# Designing a minibinder against a Bacillales LysR family transcriptional regulator

Target sequence: MEIKWLKTFIIAASYENFRQASEDLFLTQPAVSKHIQRLQQELGAELFKKKGKHIALTEAGRFFLPHAQKMVRAYEEGVGNFKLWKQGYNRKLTISES

Starting binder: GRLSRAEVRRLFLERADIASDPEDAISFAESLAREFERYGDPAATATARRLQREPSPAKVIAFYGEHEETFVRMFNANRARMERERRARQ

Predicted starting complex, target first:
Amino acid sequence: MEIKWLKTFIIAASYENFRQASEDLFLTQPAVSKHIQRLQQELGAELFKKKGKHIALTEAGRFFLPHAQKMVRAYEEGVGNFKLWKQGYNRKLTISES
Amino acid sequence: GRLSRAEVRRLFLERADIASDPEDAISFAESLAREFERYGDPAATATARRLQREPSPAKVIAFYGEHEETFVRMFNANRARMERERRARQ
Repeated sequence: MEIKWLKTFIIAASYENFRQASEDLFLTQPAVSKHIQRLQQELGAELFKKKGKHIALTEAGRFFLPHAQKMVRAYEEGVGNFKLWKQGYNRKLTISES
Repeated sequence: GRLSRAEVRRLFLERADIASDPEDAISFAESLAREFERYGDPAATATARRLQREPSPAKVIAFYGEHEETFVRMFNANRARMERERRARQ
């Protein structure tokens, strides 16, 4: 499971249109589709279905979307908080020498 | 609404990171070239085409620094267009 695939899924879900999602991501539509397929293979479920010329979330997609958002937020929060902690630790070491 | 320079830079770097695998990095540079060509910036288009041939994280960051002002305007214009298209479908 790659955070990159989750981010692609969240963006694709917001547009429900792979062309617009690909424009937002600066990726070709095949590249966006590849990220979605990798995620679907790992989950064992289709997250999108065709709706005419557009796409729509499946029931599995609607279920997973809030979980995908939580996973990305937790990842970004954890990395961000660690960076702040590390910066504060480095400042304490520098200040103690003055 | 219209995103600030700082917000656009953050989103660009996130998109570049999403496209970090070699195949995706080529797709990313190709898409940049197409968008700048549509926008009418021949210099950015040429630079993006060169980037497409052998992309790397360092080259993507250098590309952004060189073309940030135009990219910010283009990115905001594209967002506004896509929002209008989305509302028209509903």

All structures and binding changes here are computed predictions, not measurements.

## Histidine in place of Phe75, lysine in place of Met82, phenylalanine in place of Arg86

In the binder's fourth helix, Phe75 rests on target Phe26, Met82 covers target Tyr15, Gln20 and Glu23, and Arg86 grazes the target. Do these mutations compromise predicted binding?

Result: Yes, severely. The model finds no convincing bound arrangement. Making two nonpolar contact residues polar may be responsible.

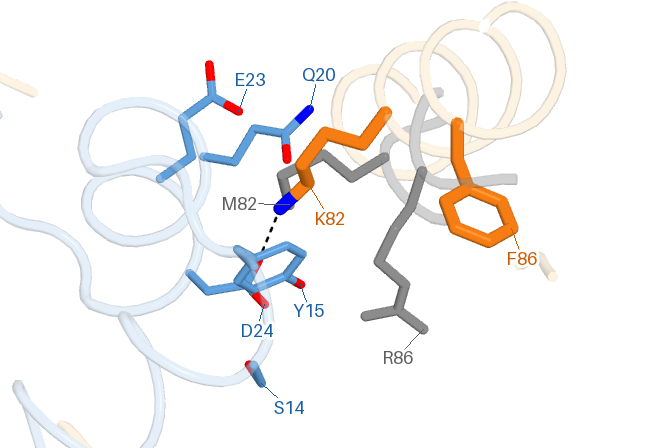
Lysine at 82 and phenylalanine at 86 near target Tyr15, Gln20 and Glu23, with old side chains gray, new ones orange and target residues blue. Dashes in these pictures mark polar contacts in a single prediction; only those that persist from model to model count as bonds in the text.

## Glutamine in place of Arg15, leucine in place of Phe71

Binder Arg15, in the first helix, salt-bridges target Asp24, hydrogen-bonds to its backbone and lies against target Leu25. Binder Phe71 touches target Phe26. Is predicted binding impaired?

Result: Yes, badly. Gln15 only brushes Leu25, and Leu71 makes no lasting contact. Losing the charge pair, the aromatic contact or both could explain it.

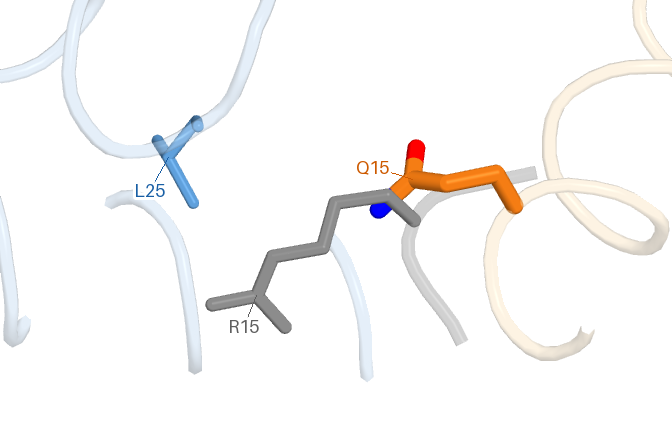
Glutamine at 15 beside target Leu25, with the old binder overlaid on the new pose.

## Arginine in place of Glu14, lysine in place of Ala19, methionine in place of Phe71

Binder Glu14 pairs with target Lys7, loop residue Ala19 skims target Leu27, and Phe71 meets target Phe26. Which way does predicted affinity move?

Result: Sharply downward. No reliable complex emerges. Added positive charge near Lys7 is one plausible cause.

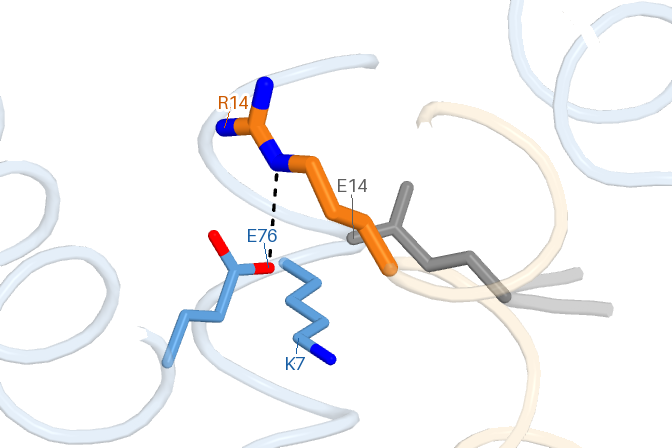
Arginine at 14 with target Lys7 and Glu76.

## Leucine in place of Glu30, isoleucine in place of Leu32, leucine in place of Phe75

In the binder's second helix, Glu30 grazes target Thr28, while Leu32 joins Phe75 against target Phe26. Is this variant bad news for modelled binding?

Result: Yes, it suffers. Leu30 has no stable contact. Ile32 and Leu75 still reach Phe26, but perhaps fit its ring less closely.

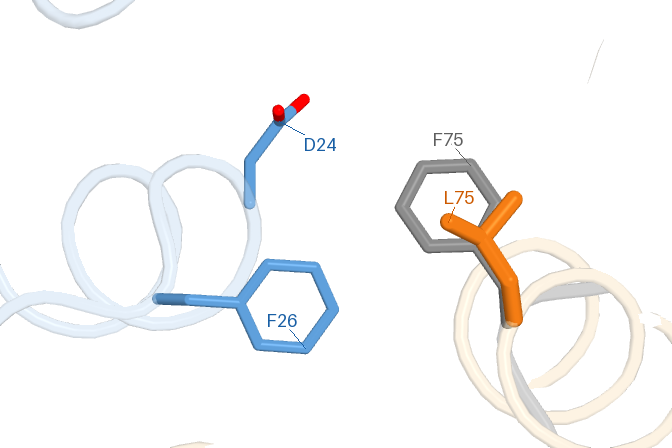
Leucine at 75 with target Asp24 and Phe26.

## Methionine in place of Phe71, threonine in place of Met82

Binder Phe71 leans on target Phe26, and Met82 spans target Tyr15, Gln20 and Glu23. Do the mutations compromise predicted binding relative to the running best?

Result: Yes, they do. Met71 lets go of Phe26, and Thr82 retains only Tyr15. Threonine is probably too short to cover that patch.

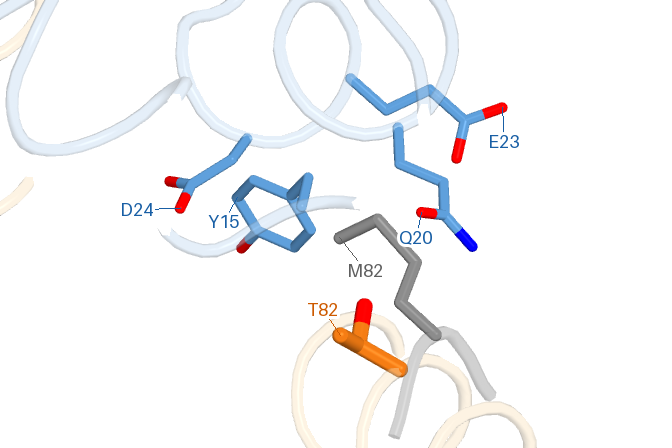
Threonine at 82 with target Tyr15, Gln20, Glu23 and Asp24.

## Alanine in place of Glu35, serine in place of Thr70

Binder Glu35 touches target Phe26 but sits near the similarly charged target Glu23. Thr70 has no regular target contact. Is predicted binding impaired?

Result: Not at all; it is enhanced, and both mutations enter the running best. Ala35 keeps the Phe26 contact, likely with less repulsion, while Ser70 stays off the target. The gain comes even though binder Phe71 leaves Phe26.

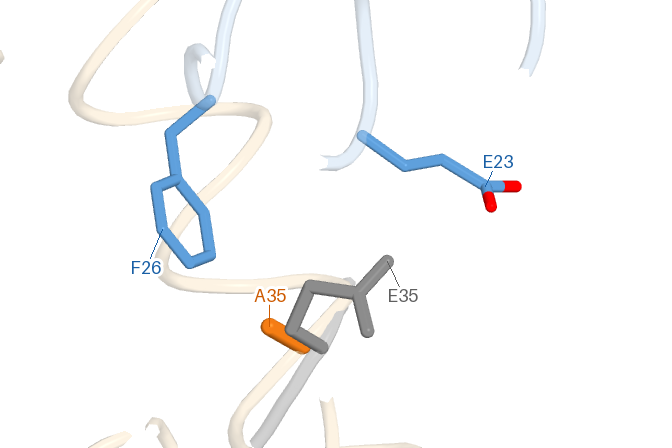
Alanine at 35 with target Glu23 and Phe26.

## Glutamine in place of Arg15, alanine in place of Glu23

Binder Arg15 pairs with target Asp24, and binder Glu23 with target Lys34. In which direction does computed affinity go?

Result: Steeply downward. Both salt bridges vanish, and Gln15 just skims target Leu25. New backbone hydrogen bonds from binder Ser31 apparently cannot compensate.

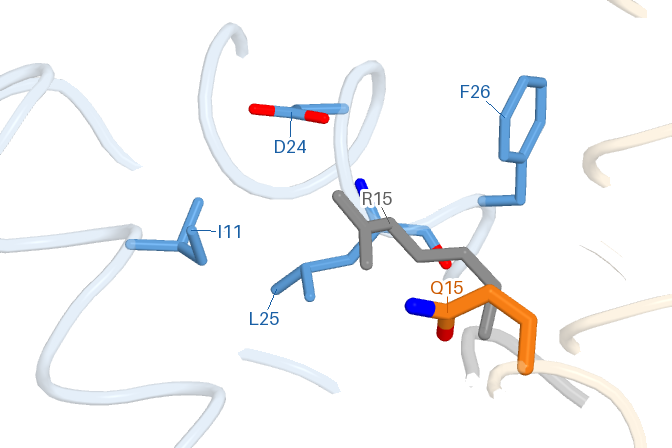
Glutamine at 15 with target Asp24, Leu25 and Phe26.

## Arginine in place of Ala6, glutamate in place of Ala62, arginine in place of Glu85

Neither binder alanine holds the target. Binder Glu85 salt-bridges target Arg19 while lying near target Glu23. Does this spell trouble for predicted binding?

Result: No, it is about neutral, and the mutations are not kept. Arg6 and Glu62 make no lasting contacts. Arg85 pairs with target Glu23 but faces Arg19, seemingly an even trade.

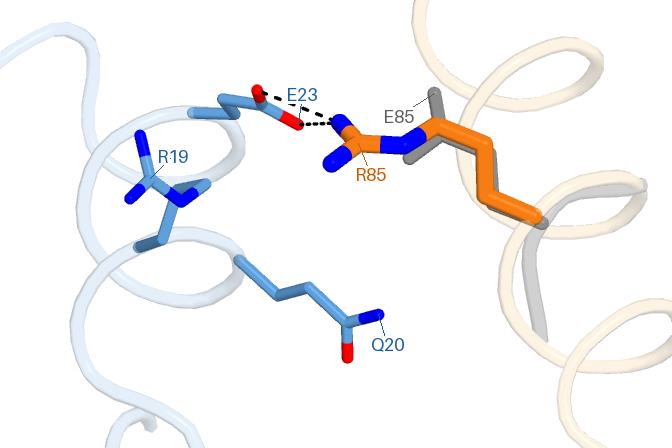
Arginine at 85 with target Arg19, Gln20 and Glu23.

## Tyrosine in place of Arg15, tyrosine in place of Phe75

Binder Arg15 grips target Asp24, and Phe75 sits against target Phe26. Do two tyrosines compromise modelled binding?

Result: Yes, greatly. Tyr15 hydrogen-bonds to Asp24 and touches target Leu25 and Phe26, and Tyr75 still meets Phe26. Neutral contacts may be a poor substitute for the salt bridge.

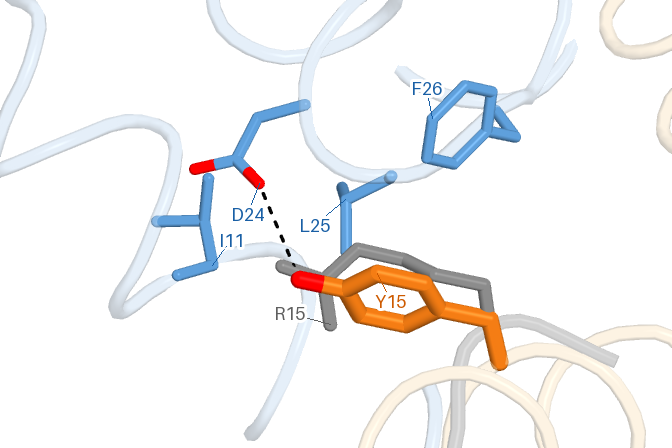
Tyrosine at 15 with target Asp24, Leu25 and Phe26.

## Tyrosine in place of Glu14, asparagine in place of Arg15

These binder neighbours form salt bridges with target Lys7 and Asp24, respectively. Is predicted binding impaired?

Result: Yes, heavily. Tyr14 and Asn15 hydrogen-bond to the backbones of those partners and touch target Leu25. Both charge pairs are gone, which suggests that charge matters here.

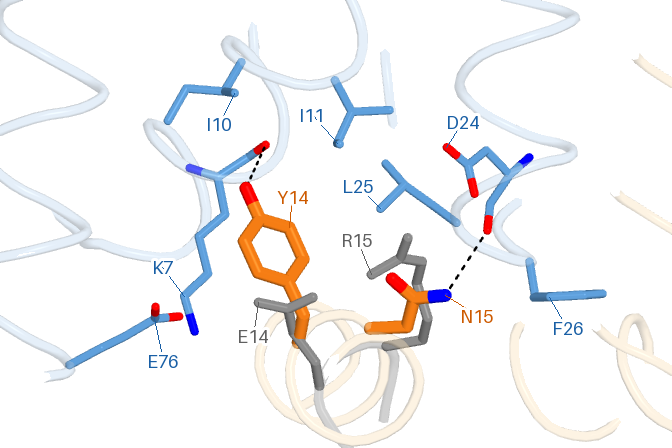
Tyrosine at 14 and asparagine at 15 with target Lys7, Asp24 and Leu25.

## Asparagine in place of Ser20, isoleucine in place of Val60, glutamine in place of Arg89

Binder Ser20 hydrogen-bonds to target Lys4 from a loop, Val60 is off the interface, and Arg89 brushes target Gln20 and His54. Where does predicted affinity head?

Result: Upward, and all three mutations carry forward. Asn20 keeps the Lys4 bond, Ile60 stays clear, and Gln89 hydrogen-bonds to Gln20. A neutral amide may suit this spot near target Arg19.

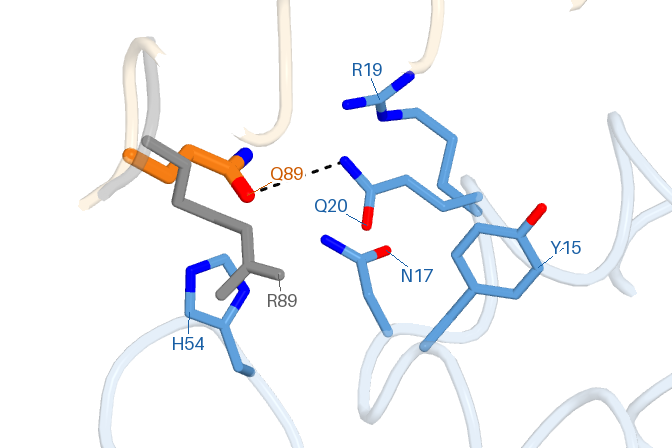
Glutamine at 89 with target Arg19, Gln20 and His54.

## Glycine in place of Ala29, arginine in place of Gln89

Binder Ala29 has no steady partner on the target, while Gln89 bonds to target Gln20. Is this bad news for computed binding?

Result: Yes, it weakens. Arg89 bonds to the backbone of target Tyr15 instead, and binder Glu85 loses its bridge to target Arg19. Gly29, still without contacts, might also loosen the second helix.

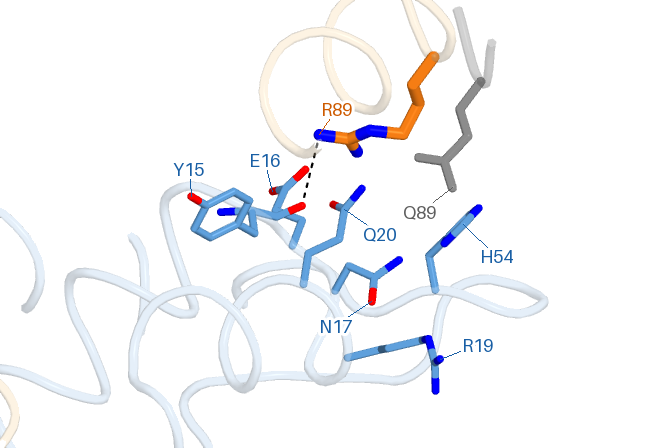
Arginine at 89 with target Tyr15, Arg19 and Gln20.

## Tyrosine in place of Asp17, phenylalanine in place of Asn78

Binder Asp17 grazes target Lys7, and Asn78 hydrogen-bonds to the backbone of target Glu23. Do these rings compromise predicted binding?

Result: Yes, by a wide margin. Tyr17 lies on target Lys4, and Phe78 on target Glu23 and Asp24, displacing contacts made by binder Met82. Bulky rings probably suit these charged surfaces poorly.

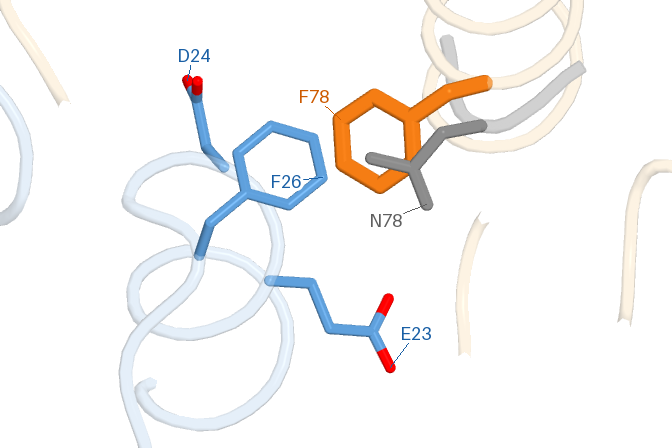
Phenylalanine at 78 with target Glu23, Asp24 and Phe26.

## Aspartate in place of Glu14, leucine in place of Met82

In the running best, binder Glu14 no longer holds the target steadily. Met82 covers target Tyr15, Gln20, Glu23 and Asp24. Is modelled binding impaired?

Result: No, it is enhanced, and this variant becomes the running best. Leu82 covers the same residues, while Asp14 restores the salt bridge to target Lys7 despite nearby target Glu76. Either mutation could be responsible.

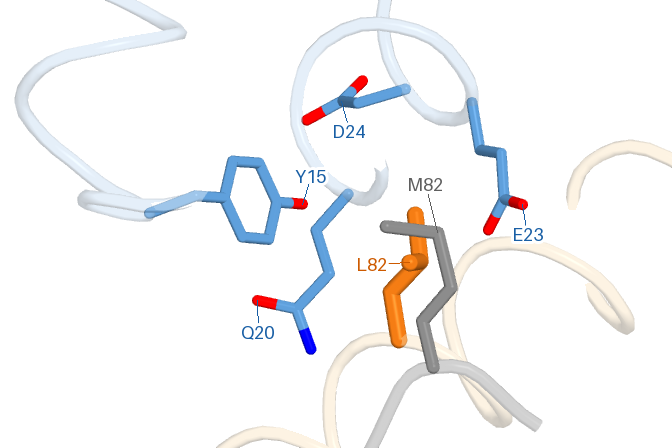
Leucine at 82 with target Tyr15, Gln20, Glu23 and Asp24.

## Aspartate in place of Arg15, serine in place of Asp24

Binder Arg15 pairs with target Asp24. The binder's own Asp24 bridges target Lys4 and Lys34 and hydrogen-bonds to target His35. Which way does predicted affinity shift?

Result: Far downward. Asp15 only skims target Lys7, and Ser24 holds nothing. Dismantling charge pairs at both positions is the likely reason.

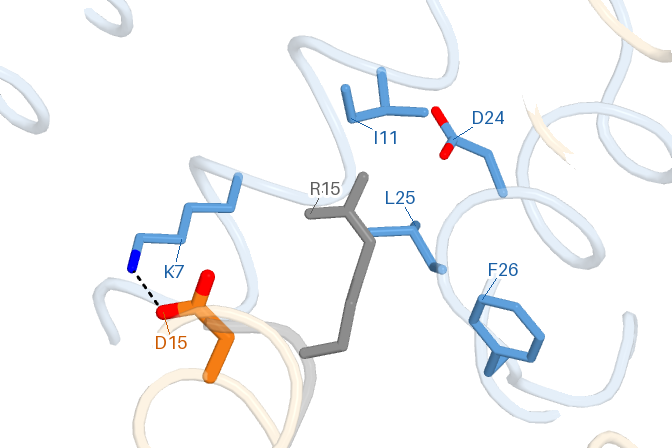
Aspartate at 15 with target Lys7, Asp24 and Leu25.

## Isoleucine in place of Glu30, lysine in place of Arg81

Binder Glu30 brushes target Thr28, and Arg81 salt-bridges target Glu23 near target Arg19. Is this trouble for predicted binding?

Result: No, it is roughly unchanged, and the running best stands. Ile30 settles against Thr28 without evident benefit. Lys81 keeps the bridge, suggesting that either positive residue serves.

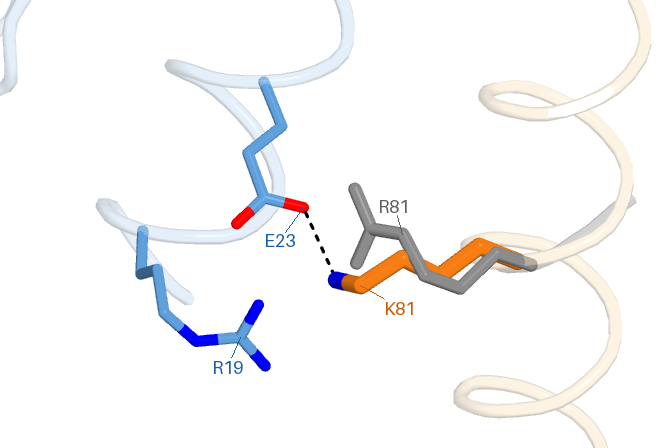
Lysine at 81 with target Arg19 and Glu23.

## Lysine in place of Ser27, aspartate in place of Gln89

Binder Ser27 hydrogen-bonds to both the side chain and backbone of target Thr28. Gln89 now only grazes target Asn17 and Gln20. Do these mutations compromise computed binding?

Result: Yes, severely. Asp89 remains peripheral, while Lys27 leans on Thr28 without hydrogen bonds, and binder Ser31 loses its backbone bonds to target Leu27 and Thr28. Lysine may be too long for this close approach.

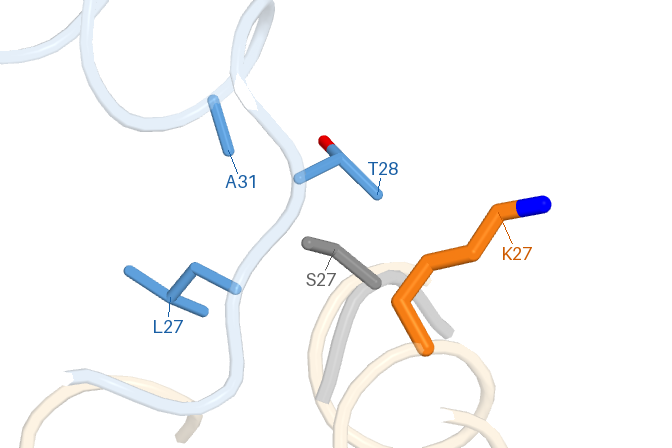
Lysine at 27 with target Leu27, Thr28 and Ala31.

## What this target wants from a binder

The best design overall carries Asp14, Asn20, Ala35, Ile60, Ser70, Leu82 and Gln89. It has a confidently modelled interface and is predicted to bind far better than the start.

Final binder: GRLSRAEVRRLFLDRADIANDPEDAISFAESLARAFERYGDPAATATARRLQREPSPAKIIAFYGEHEESFVRMFNANRARLERERRAQQ

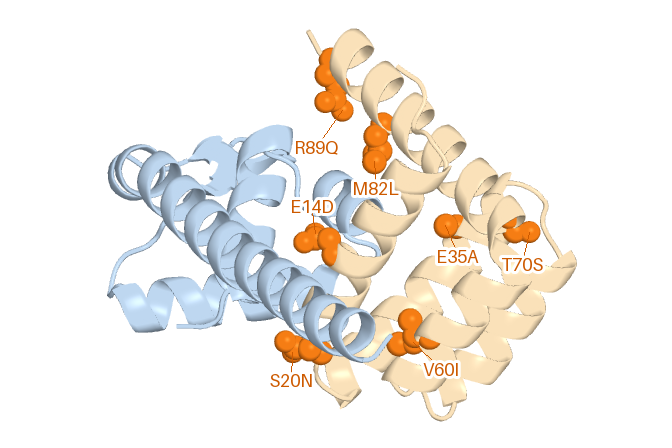
The final complex, with the target pale blue, the binder pale orange and side chains that differ from the start as orange spheres.

Mutations always come in groups here, so preferences at single positions are inferences. The predictions favor nonpolar packing around target Phe26, supplied by binder Phe28, Leu32, Ala35, Met74 and Phe75, and a sizeable nonpolar residue at binder position 82 against target Tyr15 and Gln20.

They also favor matching charges. Binder Arg15 pairs with target Asp24, and every variant replacing it fares far worse. Acidic binder residues at 14, 21, 23 and 24 meet target Lys4, Lys7 and Lys34, while positive ones at 38 and 81 meet target Glu23. Small polar residues at binder positions 27, 31 and 78 bond to the target's backbone, and neutral glutamine appears to suit 89.

The predictions argue against an acid at binder position 35, bulky residues at 27 or 78, a short or charged residue at 82, and trading salt bridges for neutral contacts.